The site on this target, a DNA-binding MarR family transcriptional regulator from Actinomycetota, is crowded with arginines and lysines, with small hydroxyl side chains and a few hydrophobic ones between them. A binder has to compensate these polar groups for the water it displaces. Every structure and binding outcome here comes from computation rather than measurement.

Target: MSNPMQPAAVVHADEVAALQDVSLRLTRKLRKRSQTELTMSQISALSTIQRHGPLRVGDLARREQISKSSVTRLVARLEETDYLERRVDPEDGRSFVVVITAHGHDLLAASRQRANEFLAHQVGRLSEDDRHAIFAALPSLERLVTLS

Starting minibinder, 94 residues: SKSKKELLEEIRKAYDEAFEEFKKAAKKKGRDDDDDDDMEDFRKEFEAEFADAPGGDLVDLVEDQMNQYAQFFGDFFSDIFEDLKNDLLKIVLQ

A model of the two together, with the target as the first chain:
Amino acid sequence: MSNPMQPAAVVHADEVAALQDVSLRLTRKLRKRSQTELTMSQISALSTIQRHGPLRVGDLARREQISKSSVTRLVARLEETDYLERRVDPEDGRSFVVVITAHGHDLLAASRQRANEFLAHQVGRLSEDDRHAIFAALPSLERLVTLS
Amino acid sequence: SKSKKELLEEIRKAYDEAFEEFKKAAKKKGRDDDDDDDMEDFRKEFEAEFADAPGGDLVDLVEDQMNQYAQFFGDFFSDIFEDLKNDLLKIVLQ
């Protein structure tokens, strides 16, 4: 675990702030175009359950960084939509876990497809130089997001 | 002592003030109307959650939602969301 880091290159704060800002704005645009049925909080929780479920409510609250009271309401709402369900925790019969349903998987898959279609449309409207610059940066962005 | 309807009116006023500051900050950065639309979407989400939440949950609701908005919009807007959070906490704690 203790691998001494190489001395970091000089990084300009304005460029870091701009990268963060653009990344967040792109994420908002894609989420807004992916679906309008669920709130941002609901889609985030459902995605987390898809990736890490089954989950106890407390574990979901920790992952979403919200209170247990808030996640309890989110779970109740998502149960009403049939996108998740509760099951008795097999390791503790007094508690339950939340599990994504087939309908929840279908919603997330359709949402991802719509976001990809929107992104493809937007990229198609850029100049050739801008498209080239964006796609040339993808390997560097992949390395950035995989740093530990 | 105040009803949820009365609290909601105070909340709307606090959001209106924050929304005006948000619009000024977004215009200063040369941003388009997408940021305003996102802010309005979060306002609607908060109001819907506020309507459903028991009174004992309102502090958590304010903190959770404002922290999520701040993370979602990033550091440029963080002061606006911190001010809104403090205003909303005063309202729900009265």
């Amino acid at each position: 675990m203790s691998n001494p880091m190489q001395p970091a290159a000089v990084v300009h704060a304005d460029e870091v702030a701009a990268l963060q800002d653009v990344s967040l704005r792109l994420t908002r645009k894609l989420r807004k175009r992916s679906q309008t049925e669920l709130t941002m909080s609901q889609i985030s929780a459902l995605s987390t359950i898809q990736r890490h479920g089954p989950l106890r409510v407390g574990d979901l609250a920790r992952r979403e960084q919200i209170s247990k009271s808030s996640v309890t309401r989110l779970v109740a709402r998502l149960e009403e939509t049939d996108y998740l369900e509760r099951r008795v925790d097999p390791e503790d019969g007094r508690s339950f876990v939340v599990v994504i349903t087939a309908h929840g998987h279908d919603l997330l898959a359709a949402s991802r497809q719509r976001a990809n279609e929107f992104l493809a449309h937007q990229v198609g409207r850029l100049s050739e130089d801008d498209r080239h610059a964006i796609f040339a940066a993808l390997p560097s962005l992949e390395r950035l997001v995989t740093l530990s | 002592s105040k009803s949820k309807k009365e609290l909601l009116e105070e909340i709307r006023k606090a959001y209106d003030e924050a929304f005006e500051e948000f619009k000024k900050a977004a215009k200063k950065k040369g941003r388009d109307d997408d940021d305003d639309d996102d802010m309005e979407d979060f306002r609607k989400e908060f109001e819907a959650e506020f309507a459903d939440a028991p009174g004992g949950d309102l502090v958590d609701l304010v903190e959770d939602q404002m922290n999520q908005y701040a993370q979602f919009f990033g550091d440029f807007f963080s002061d606006i969301f911190e001010d809104l959070k403090n205003d909303l906490l005063k309202i729900v704690l009265q």

Each variant changes the parent sequence, meaning the best binder up to that point.

## Variant 1: Q68W, F72E, F73E

Relative to the parent sequence, this variant is predicted to bind far worse. In binder helix 3, W68 trades a hydrogen bond to target S41 for packing against target M40. Both phenylalanines give up their packing, while E72 and E73 form salt bridges with target R31 and R28, respectively. Extra charge pairing apparently cannot offset the other changes.

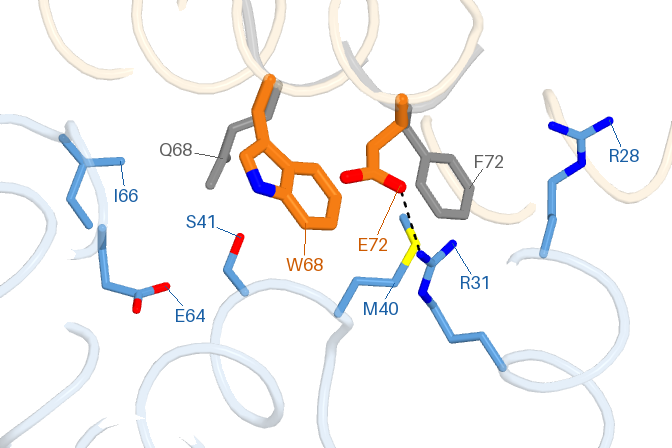
F72E and Q68W near target R28, R31, M40 and S41, with old side chains gray, new ones orange and target residues blue. These views use one predicted model apiece and draw its polar contacts as dashes; the text goes by what most predictions agree on, which may be fewer bonds.

## Variant 2: R31M, D60V

This variant is predicted to associate less readily than the parent. Binder loop residue M31 still rests against target R25 but loses the salt bridge to target D21. In helix 3, V60 cannot keep the hydrogen bond to target S69. Either polar loss could be responsible.

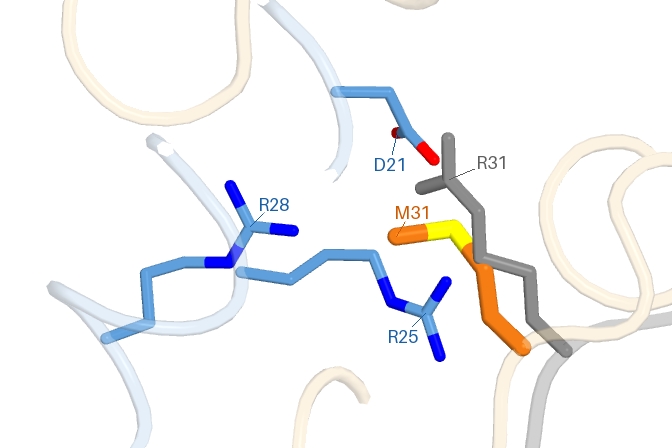
R31M beside target D21, R25 and R28.

## Variant 3: E49F, D60N, Q68F

Carrying these changes, the binder forms a weaker predicted interaction. F49, in helix 2, lies against target R73 and L74 instead of pairing with the arginine's charge. N60 and F68 lose the hydrogen bonds to target S69 and S41, respectively. Packing seems a poor substitute for this set of polar contacts.

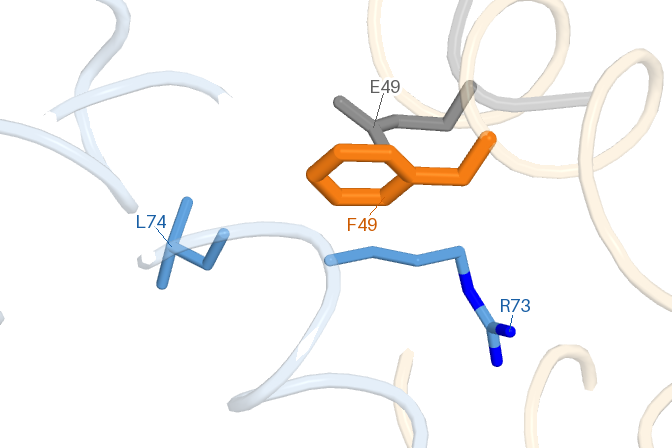
E49F beside target R73 and L74.

## Variant 4: D38Y, F42I, A53E

Relative to the parent, this combination is expected to bind about the same, and it is not kept. Y38 exchanges helix 2 salt bridges to target R28 and K32 for a hydrogen bond to the target R28 backbone. I42 loses contact with target M40, and E53 with target R73. New packing elsewhere, including binder Y69 against target M40, may compensate.

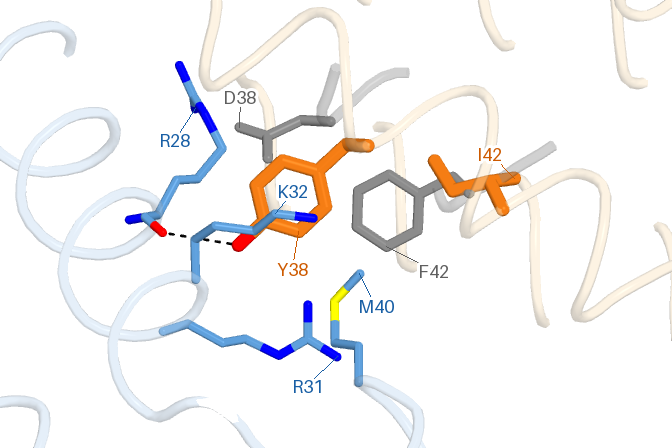
D38Y and F42I with target R28, R31, K32 and M40.

## Variant 5: R31Q, D64V

This variant is expected to associate far less readily. In the parent, binder R31 pairs with target D21, and D64 in helix 3 hydrogen-bonds to target S67 and S70. Valine cannot make those bonds, but the variant cannot be placed reliably on the target, so its new contacts are unknown.

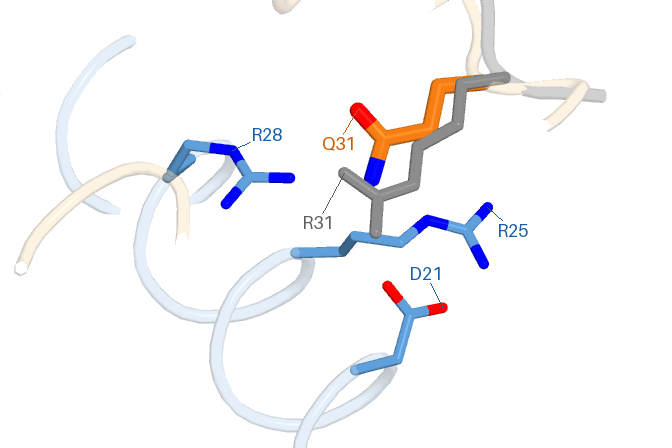
R31Q with target D21, R25 and R28.

## Variant 6: A53V, L61F, F73M

With these changes, the modelled interaction is stronger, and this becomes the parent sequence. Like their predecessors, loop residue V53 leans on target R73 and M73 leans on target R28, while F61 only grazes the target. Binder E49 even loses its salt bridge to target R73, so the contacts do not explain the gain.

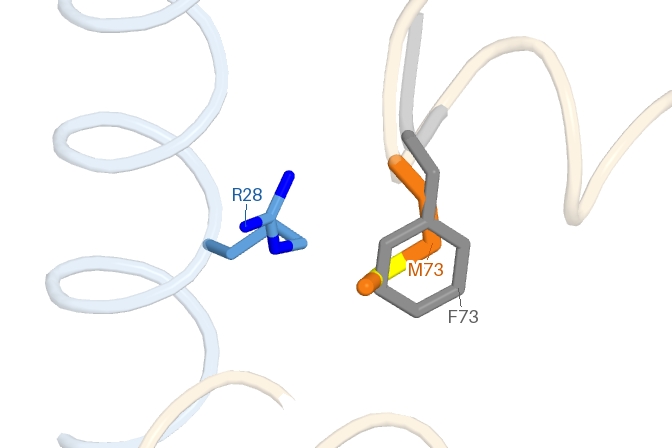
F73M beside target R28.

## Variant 7: E45A, M73K

Relative to the new parent, this pair is predicted to bind far worse. A45 in helix 2 hardly reaches target T39, where glutamate packs. K73 still touches target R28 but brings a positive charge close to it. Repulsion and lost packing plausibly both contribute.

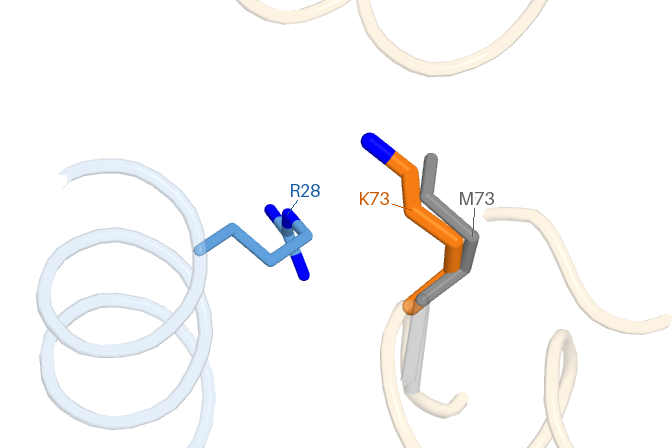
M73K beside target R28.

## Variant 8: A48K, Q68M

This variant is predicted to associate more readily and becomes the parent. From helix 2, K48 hydrogen-bonds to the target E37 backbone, where alanine has no lasting contact. M68 gives up the hydrogen bond to target S41 and settles against target M40 and S41. Binder E49 also regains its salt bridge. Lysine's reach, methionine's flexible packing or both may account for the gain.

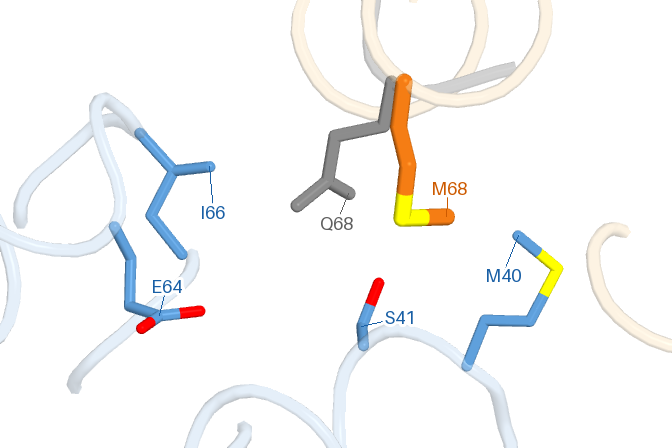
Q68M among target M40, S41, E64 and I66.

## Variant 9: R31Y, D41E, E45F

Carrying these changes, the binder has a weaker computed interaction than its parent. Y31 replaces the salt bridge to target D21 with a hydrogen bond. In helix 2, E41 loses salt bridges to target R31 and K32, and F45 loses both charge pairing with target R31 and a hydrogen bond to the target M40 backbone. Reduced electrostatic attraction is a likely cause.

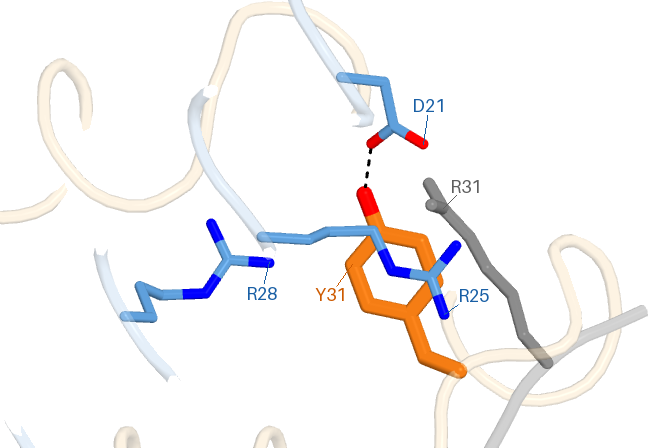
R31Y beside target D21, R25 and R28.

## Variant 10: D52A, D64N

Relative to the parent, this pair is predicted to bind far worse. A52 removes a helix 2 salt bridge to target R77. N64 keeps the hydrogen bond to target S70 but loses those to the side chain and backbone of target S67. Asparagine is close to aspartate in size, so charge or acceptor pattern may matter, though D52A could share the blame.

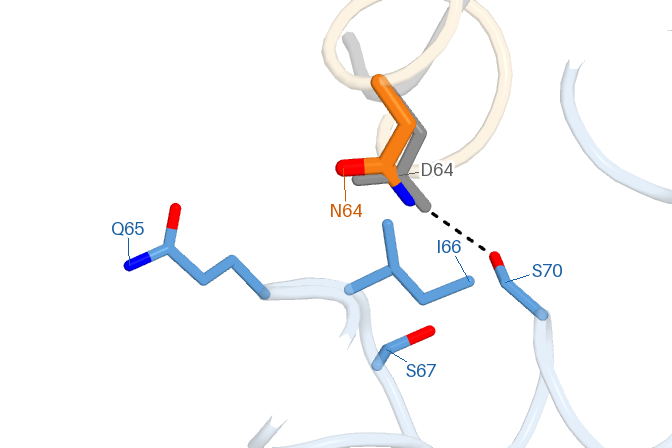
D64N with target Q65, I66, S67 and S70.

## Variant 11: D34E, K48R

This variant is expected to associate about as readily as the parent, which stays. E34 in helix 2 preserves the salt bridge to target K29. R48 loses the hydrogen bond to the target E37 backbone, suggesting that this bond is not essential.

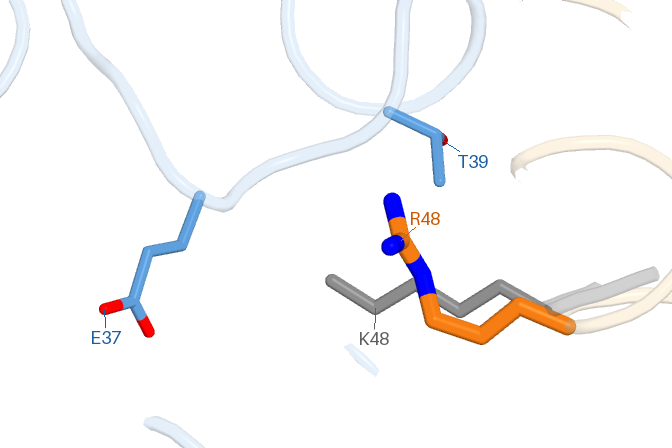
K48R near target E37 and T39.

## Variant 12: K29L, D38S

With these changes, the predicted interaction roughly matches the parent's, and neither is kept. L29 in binder helix 1 loses a salt bridge to target D21, and S38 loses those to target R28 and K32. Other binder residues pair with the same charges, which may make these bridges redundant.

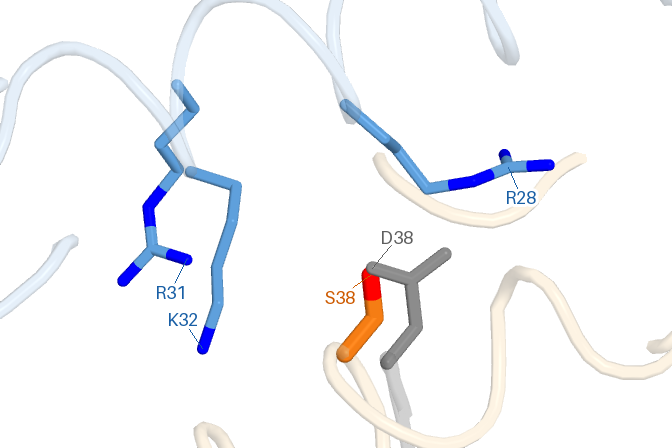
D38S near target R28, R31 and K32.

## Variant 13: D35S, F42Y

This pair is expected to bind about the same as the parent and is not adopted. In helix 2, S35 drops a salt bridge to target R28, while Y42 preserves aromatic packing against target M40. Again, one acid facing target R28 appears dispensable.

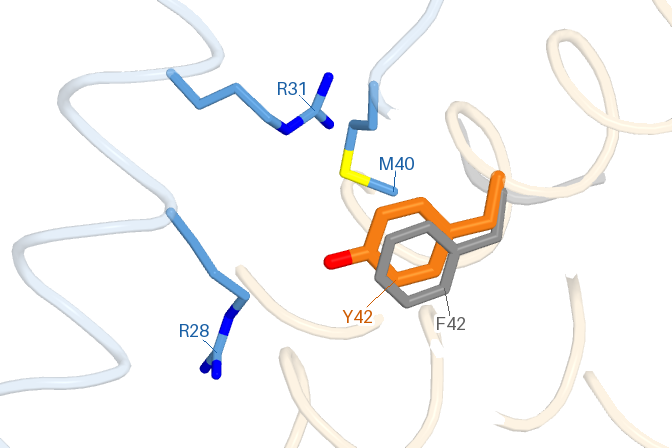
F42Y with target R28, R31 and M40.

## Variant 14: M68I, F72M

This variant is modelled to associate about as readily, so the parent stays. I68 only brushes target M40 and S41, but M72 reproduces phenylalanine's contacts with target R28 and M40. Binder position 72 does not seem to need a ring.

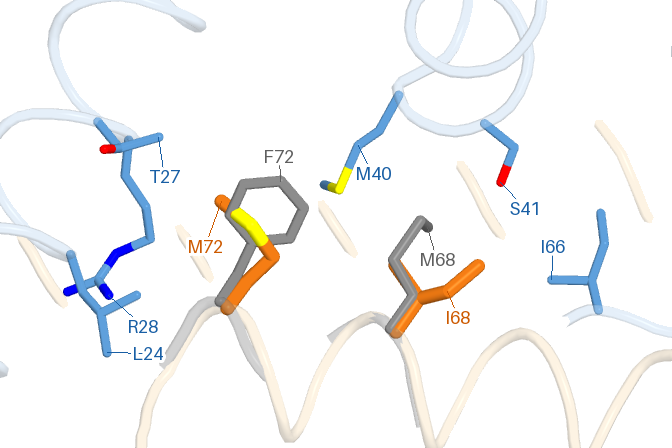
F72M and M68I with target R28, M40, S41 and I66.

## Variant 15: R31Y, E45A, M68Q

Carrying these changes, the binder is predicted to interact more weakly. Y31 again loses the salt bridge to target D21, and A45 loses polar contacts with target R31 and the target M40 backbone. Q68 recovers its hydrogen bond to target S41 but leaves target M40. Any of these could contribute.

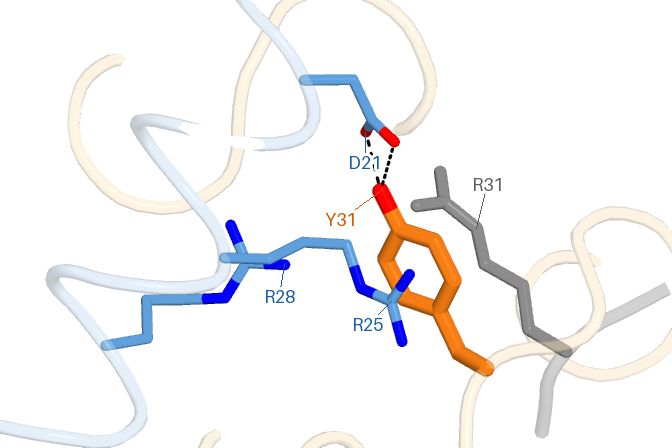
R31Y with target D21, R25 and R28.

## Variant 16: E45D, F72Q

Relative to the parent, this pair is predicted to bind better, and it is kept. D45 retains packing against target T39 and the hydrogen bond to the target M40 backbone, but not the salt bridge to target R31. Q72 still touches target M40 and hydrogen-bonds through its backbone to target R28, without packing against that arginine. Binder K48 gains contact with target T39, but the contacts offer no clear explanation.

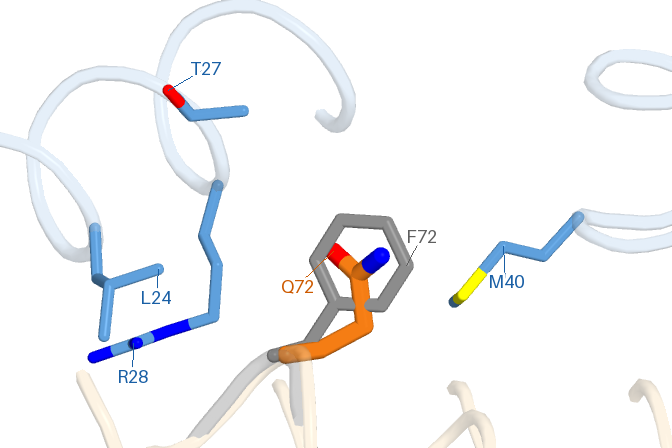
F72Q near target L24, T27, R28 and M40.

## What this target wants

Variant 16 is the best overall and is predicted to bind far better than the start, with a confidently modelled interface. It carries E45D, A48K, A53V, L61F, Q68M, F72Q and F73M.

Final sequence: SKSKKELLEEIRKAYDEAFEEFKKAAKKKGRDDDDDDDMEDFRKDFEKEFADVPGGDLVDFVEDQMNMYAQQMGDFFSDIFEDLKNDLLKIVLQ

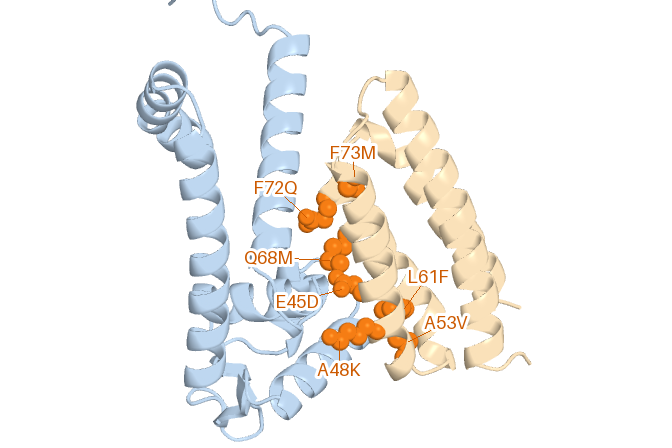
The final complex, with the target pale blue, the binder pale orange and side chains that differ from the start as orange spheres.

No change is tested alone, so preferences at single positions are inferences. The predictions favor aspartates at binder positions 60 and 64, accepting hydrogen bonds from target S67, S69 and S70. Both variants that replace D64 fare far worse. The predictions also favor binder E49 and D52 opposite target R73 and R77, an acid at 45 by the target M40 backbone, and arginine at 31 opposite target D21.

Around target R28 and M40, the predictions favor flexible, uncharged side chains: methionine at binder 68 and 73, and glutamine at 72. Aromatics at 68 and either charge at 73 appear only in variants with weaker predicted binding, and so look worth avoiding. Binder V53 and F61 pack against target R73 in the final model, while positions 35, 38 and 42 appear tolerant. Overall, the predictions favor preserving the well-placed polar contacts and adjusting the packing around them over simply adding negative charge.